# Side-chain chemistry of a minibinder against a DUF4251 protein

The site on this DUF4251 domain-containing protein from Flavihumibacter petaseus posed a problem of mixed chemistry. A binder had to cover strands bearing small polar groups and an aromatic ring, while also accommodating charged and hydrophobic side chains nearby.

Target sequence: MAALLLYLGSACGTPKEGSSEAAAANIVALVDSQTYQFTATQMNPQGGRSRILNTLYFVRVDKDKLSVDLPYVGRAYNASIGTSDSPLRFETNTFEQSVKEAKNGGREITIKPSGQNTDVRELFLTIFSNGAGTLNVTSNNRQSISFSGNVSSLPQKK

Starting binder, a 90-residue helical protein: RLEEIMRRLRRLMREIRESADEDDRRHIDREMRFLENLFEEGEYEEYSEEQVRQALQNKFNMFAGMGLSEEQERELAYIFRELLRYAFQQ

In silico complex, binder last:
Amino acid sequence: MAALLLYLGSACGTPKEGSSEAAAANIVALVDSQTYQFTATQMNPQGGRSRILNTLYFVRVDKDKLSVDLPYVGRAYNASIGTSDSPLRFETNTFEQSVKEAKNGGREITIKPSGQNTDVRELFLTIFSNGAGTLNVTSNNRQSISFSGNVSSLPQKK
Amino acid sequence: RLEEIMRRLRRLMREIRESADEDDRRHIDREMRFLENLFEEGEYEEYSEEQVRQALQNKFNMFAGMGLSEEQERELAYIFRELLRYAFQQ
Repeated sequence: MAALLLYLGSACGTPKEGSSEAAAANIVALVDSQTYQFTATQMNPQGGRSRILNTLYFVRVDKDKLSVDLPYVGRAYNASIGTSDSPLRFETNTFEQSVKEAKNGGREITIKPSGQNTDVRELFLTIFSNGAGTLNVTSNNRQSISFSGNVSSLPQKK
Repeated sequence: RLEEIMRRLRRLMREIRESADEDDRRHIDREMRFLENLFEEGEYEEYSEEQVRQALQNKFNMFAGMGLSEEQERELAYIFRELLRYAFQQ
């Protein structure tokens, strides 16, 4: 039974009708092979209203490369003046990732960057097998912030 | 017309919430508040139709991922289509 009626998918064009099991397998395979992108479509700050995001914001895992570009709204307790609204933006080749199975075929992913100039301590991503997910970003010097979004394949480069 | 659509949404969310664990209940409550702000308080006017459609697609997938019956999925899809119609095709 199709769960998503008449709406065409974005990147692959996969029909939403009658293919939810195939889509689930694709998302899980992307996560398990460490070649995936979480696209943040909604920002959920602790002290404010959730907002739909206007531009491409993401966490991108391409095997040994982690790329993060997310907005931030929240409180900074020990950060310099310039970090309270600074975006969560960095790249690193030094990070740890653990993946655990979650209910209904989903995944819980913990990413811990190390050895770089970001104050992000942990990215915790909860993903349903259909690709929807939430991301919680924990930082050393700022309030945590969460995002709602979707997981997909990595964008193709030309 | 919005009032009837939102009543159906609240009823459905109560049904889903009853069988959800605490983590899912927090997600349901946050997303319901987001939807109320988006449609009842008119925040959709700050966004494009495509942005709102993508947001609703994300909410649909999130709730479906929690485990919905086929009837609940059909009802949720109907509600979201009507919300888009209300906001952008009046």

All structures and binding outcomes here came from prediction, and none was measured. Each mutant was built on the running best, initially the starting binder, and compared with it. Mutations always refer to the binder.

## 1. Y47F and M66F

Binder loop residue Y47 hydrogen-bonded to target R51 and the I52 backbone, and rested against I52. In helix 3, M66 lay against target F128. Computed binding went down sharply. Both phenylalanines kept the nonpolar contacts, but position 47 lost its hydrogen bonds, the binder shifted, and its E31 no longer bonded to target Q42. Either mutation could have been responsible.

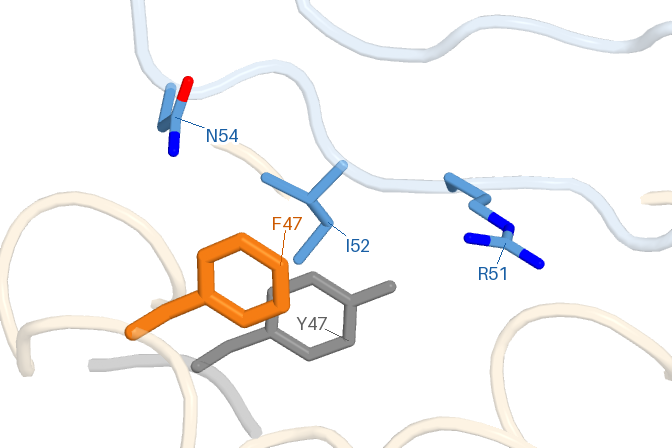
Y47F near target R51, I52 and N54, with the old side chain gray, the new one orange and target residues blue. The close-ups each come from a single predicted structure, whose polar contacts are dashed; the text counts only contacts that most of the models share.

## 2. H27S and F34D

In helix 2, H27 touched target T134, while F34 covered target Q42, S50 and I52. The pair was predicted to impair binding. S27 made no lasting contact, and D34 hydrogen-bonded to Q42 and S50. Binder E31 and N58 lost their bonds to target Q42 and G149, respectively. The new polar contacts probably repaid too little of the lost packing.

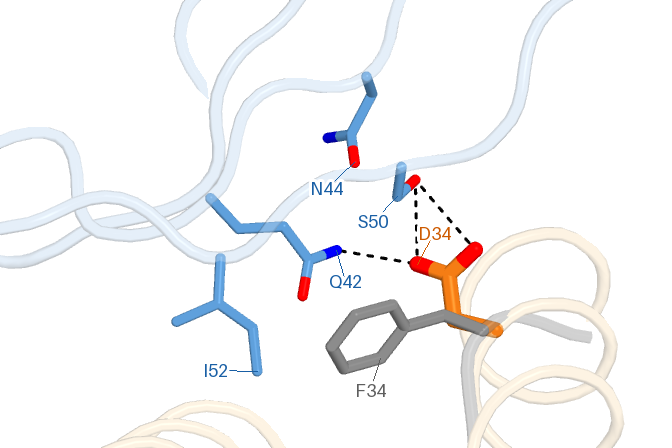
F34D beside target Q42, N44, S50 and I52.

## 3. Y47D and N61W

Y47 bonded to target R51 and I52, and helix 3 residue N61 met target N130 through packing and a backbone hydrogen bond. This mutant was computed to be strongly unfavorable. W61 preserved both interactions, whereas D47 kept only the packing with I52. The lost bonds or the bulk of tryptophan may have contributed.

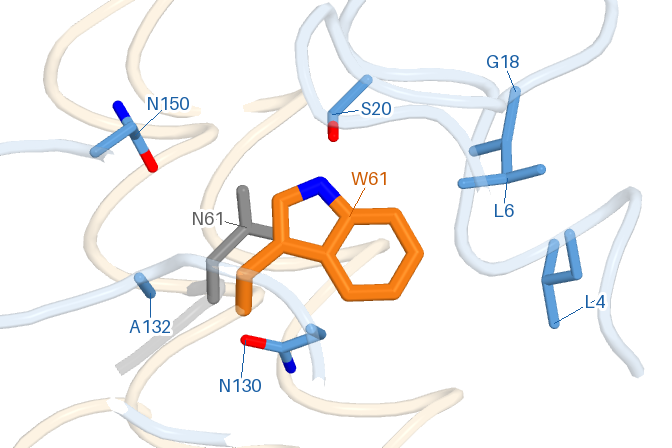
N61W amid target residues including N130, A132 and N150.

## 4. K59L and R81Y

K59, in helix 3, hydrogen-bonded to target Q42, and R81, in helix 4, grazed target L5. Computed binding hardly moved, and the mutations were not kept. L59 only brushed Q42, and Y81 found no regular partner. Binder N58 traded target G149 and N150 for T41, while M62 left target F128. The lysine's bond appeared dispensable in this arrangement.

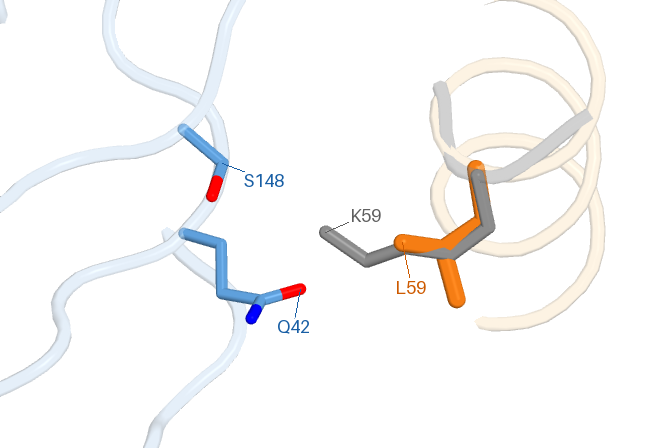
K59L near target Q42 and S148.

## 5. N58V and A64E

Helix 3 residue N58 hydrogen-bonded to target N150 and the G149 backbone, while A64 skimmed target N130. Computed binding went down. V58 sat against target T41 and G149, and E64 remained marginal. Valine's side chain cannot hydrogen-bond, a plausible cost given that N58 had found an alternative partner in mutant 4.

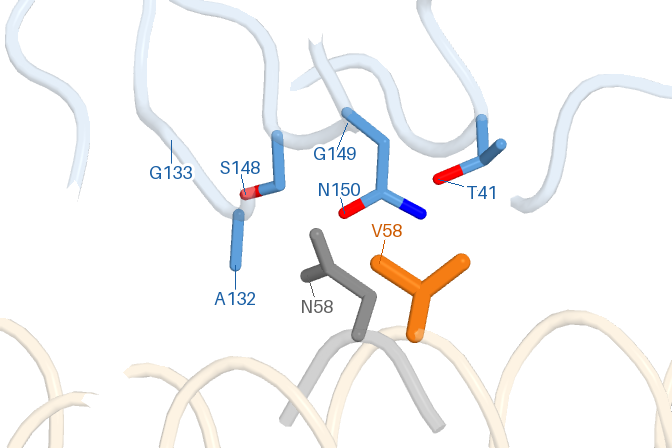
N58V near target T41, G149 and N150.

## 6. Y47E and M62T

Y47 bonded to target R51 and I52, and M62, in helix 3, leaned on target F128. The pair was predicted to be about neutral and was set aside. E47 retained only packing with I52, and T62 lightly touched target F128 and A132. Losing the tyrosine's bonds was thus not always costly, and the contacts did not explain why.

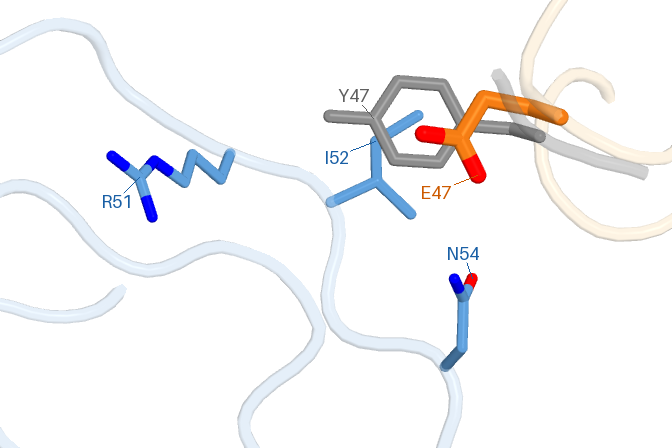
Y47E beside target R51, I52 and N54.

## 7. E46K and G67D

Both sites lay in binder loops, where E46 formed a salt bridge with target R51 and G67 just reached target N104. The mutations were predicted to impair binding severely. No reliable bound arrangement emerged, so new contacts could not be assigned. Lysine may have repelled R51, or replacing the flexible glycine may have strained its loop.

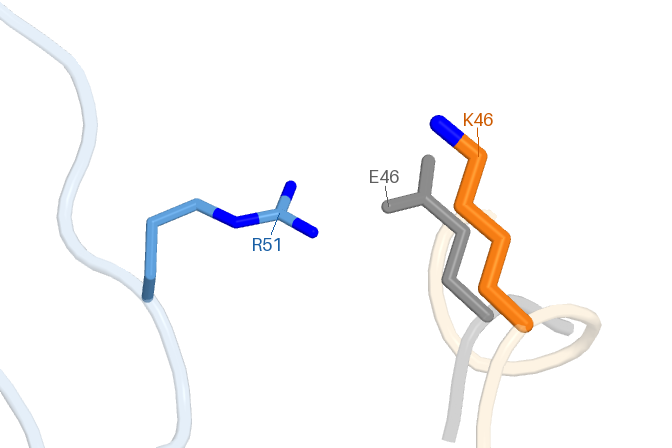
E46K near target R51, with the mutant overlaid on the earlier design's pose.

## 8. M62I and A64E

M62 contacted target F128, and A64 lay at the fringe of target N130. Computed binding stayed about level, leaving the running best in place. I62 maintained the F128 contact, E64 hydrogen-bonded to N130, and binder L84 reached target L8. The tolerance of A64E here suggested that N58V had been the liability in mutant 5.

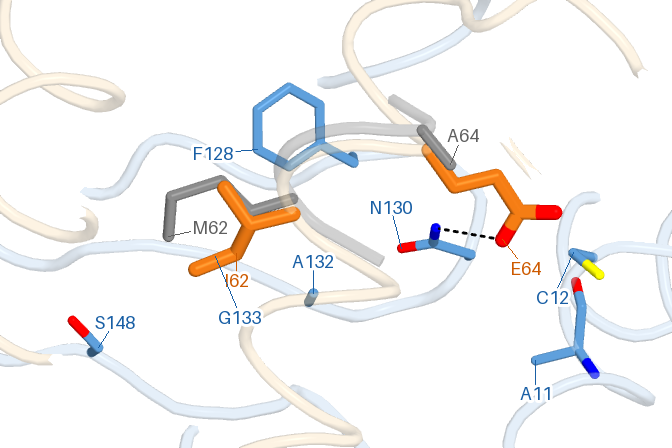
M62I and A64E near target F128, N130 and A132.

## 9. F34V and Y47I

Both aromatic residues touched target I52. F34 also covered target Q42 and S50, and Y47 supplied its hydrogen bonds. Little change in binding was predicted, and neither mutation was retained. V34 touched only Q42, and I47 only I52. The binder shifted, its N58 releasing target N150, but new packing of binder Q51 with target N54 and M62 with target A132 and G133 may have compensated.

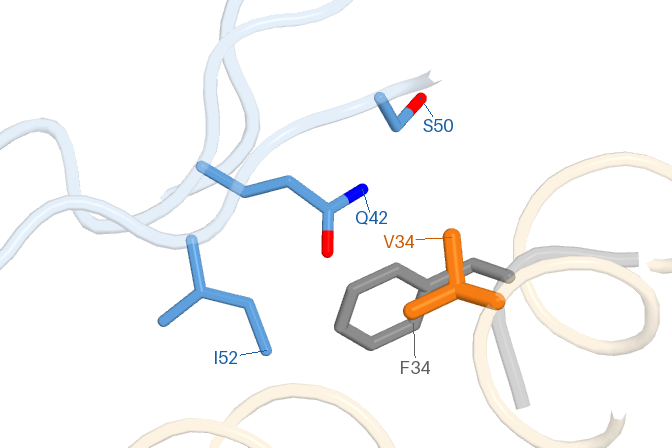
F34V facing target Q42, S50 and I52.

## 10. Y47F and F60Y

Y47 bonded to target R51 and I52, whereas F60, in helix 3, had no consistent target partner. Computed binding went down steeply. F47 kept its packing without the bonds, and Y60 reached target L4. The resemblance to mutant 1 cast suspicion on Y47F, although hydroxyl loss alone could not explain why glutamate and isoleucine had been tolerated.

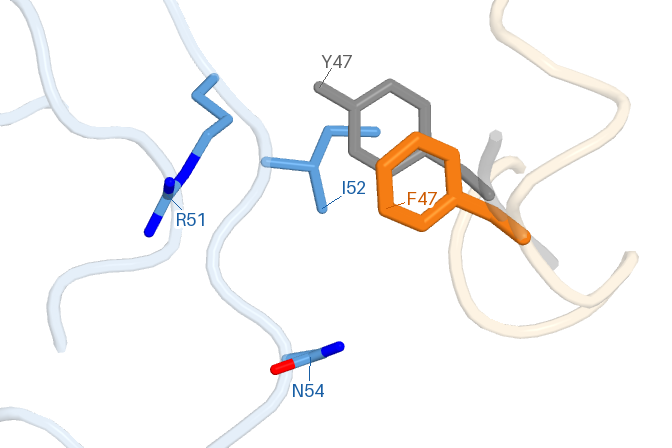
Y47F alongside target R51, I52 and N54.

## 11. Y47D and R81L

Y47 engaged target R51 and I52, while R81 only grazed target L5. The combination was computed to be unfavorable. D47 again kept just the I52 packing, and L81 settled against target L8. Aspartate may have suited position 47 less well than the longer glutamate, though their differing partner mutations left this uncertain.

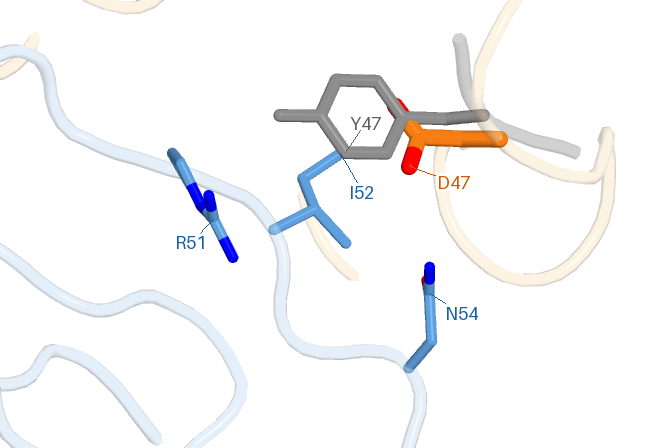
Y47D near target R51, I52 and N54.

## 12. D23R and R30M

In helix 2, D23 had no persistent target contact, and R30 lay against target N44. Computed binding went up, and this mutant became the running best. R23 formed a salt bridge with target E108 and M30 kept the N44 contact, while binder D24 lost its bridge to target K103. Replacing an acid with a base near E108 was a likely benefit, but methionine may also have helped.

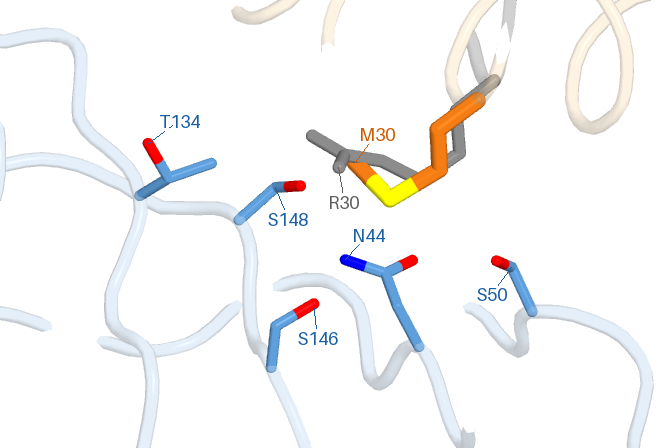
R30M near target N44, S146 and S148.

## 13. R23V and M62S

R23 paired with target E108, and M62 now touched both target F128 and T134. This mutant was predicted to impair binding greatly. V23 only skimmed target E108 and T126, as S62 did F128 and A132. Binder N58 switched to target T41, N61 loosened against target N130, and E46 gained a bridge to target R49. Giving up the E108 bridge and hydrophobic bulk together probably caused the drop.

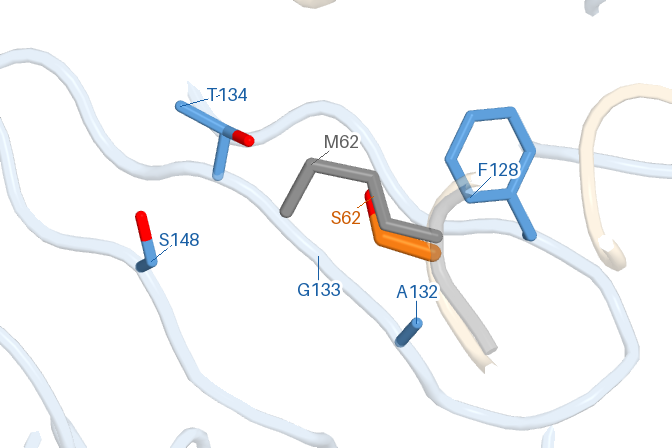
M62S near target F128, A132 and T134.

## 14. E46M and L56T

In the running best, E46 only brushed target R51, and helix 3 residue L56 made no stable target contact. Computed binding was essentially unchanged, so the pair was dropped. Both replacements stayed similarly peripheral, while binder Q51 met target I52. An acid at position 46 seemed unnecessary in this background.

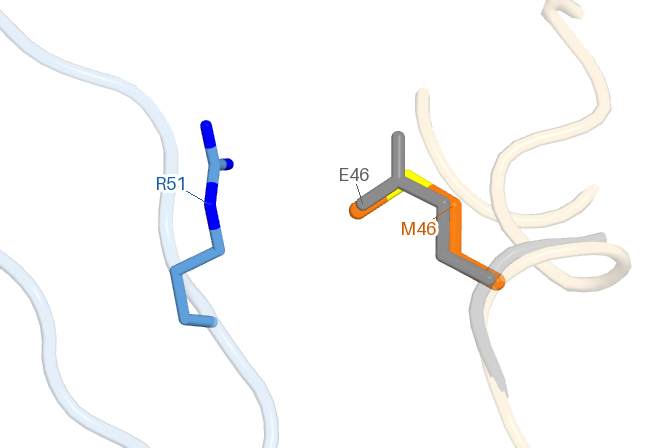
E46M beside target R51.

## 15. Y47F and Q57H

Y47 now engaged only target I52, through packing and the bond to its backbone, and Q57, in helix 3, grazed target L5 and L6. The pair was computed to be unfavorable. F47 lost the bond, H57 had no lasting partner, and binder M62 left target F128, although D24 regained target K103. Y47F was again suspect, without having been tested alone.

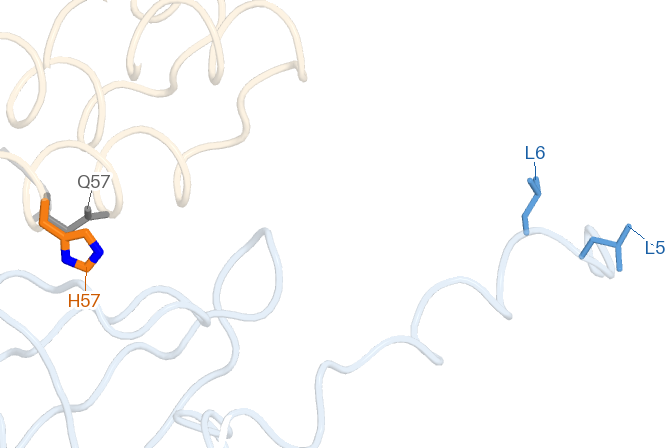
Q57H near target L5 and L6.

## 16. R23K and E73Y

R23 formed the salt bridge with target E108, while E73, in helix 4, had no regular target contact. No appreciable effect on binding was predicted, and the running best stood. K23 preserved the bridge, Y73 remained unengaged, and binder D24 paired with target K103. Either long, positive side chain apparently sufficed at position 23.

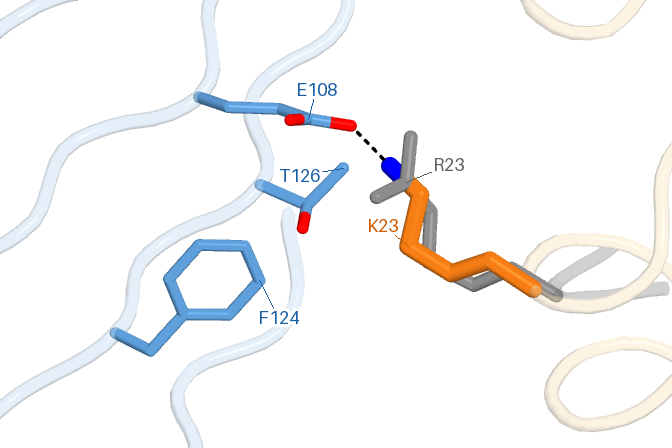
R23K near target E108, F124 and T126.

## 17. H27I and M62I

H27 rested on target T134, and M62 on target F128 and T134. These mutations were predicted to improve binding and were kept. I27 contacted T134 and I62 contacted F128. Binder R23 gained packing with target T126, while G65 lost its backbone bond to target N104. Isoleucine may have fitted the methyl group of T134 better than histidine did. M62I had been neutral in mutant 8, but with another partner and background, so the credit remained shared.

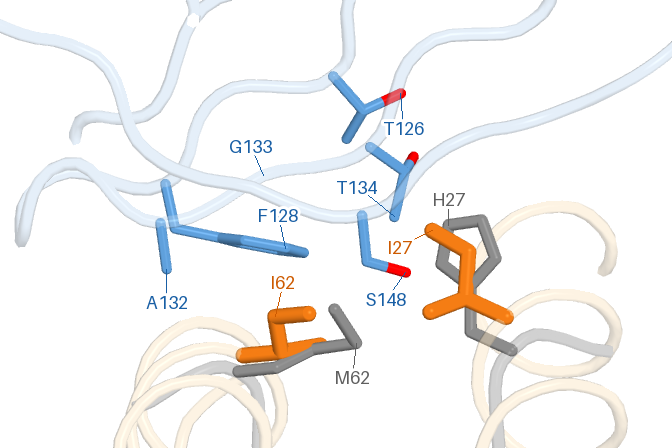
M62I and H27I near target T126, F128 and T134.

## The final design and what the target favored

The best design overall carried D23R, H27I, R30M and M62I. Its computed binding exceeded that of the starting binder, and its interface was predicted with confidence.

Final binder: RLEEIMRRLRRLMREIRESADERDRRIIDMEMRFLENLFEEGEYEEYSEEQVRQALQNKFNIFAGMGLSEEQERELAYIFRELLRYAFQQ

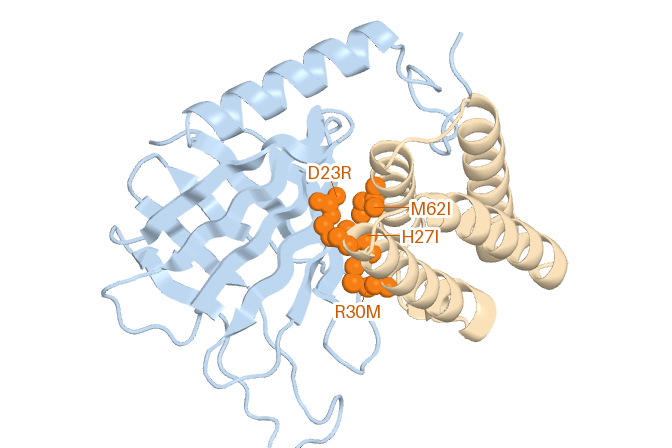
The whole final complex, with the target pale blue, the binder pale orange and side chains that differ from the start as orange spheres.

The predictions favored arginine or lysine at binder position 23, opposite target E108. Across the strands they favored nonpolar side chains: I27 against target T134, M30 against N44, F34 over Q42, S50 and I52, and isoleucine or methionine at 62 against F128.

Polar contacts surrounded this packing in the final model. Binder E31 bonded to target Q42 and S148, N58 to G149 and N150, and Y47 to R51 and the I52 backbone. Binder acids D21 and D24 paired with target K103, E43 with R49, and E46 with R51, though the bridges from D24 and E46 appeared expendable.

The predictions argued most consistently against phenylalanine or aspartate at position 47. They also disfavored valine at 58 and the pairs H27S with F34D, R23V with M62S, and E46K with G67D. Because every mutant carried two mutations, preferences at single positions remained inferences.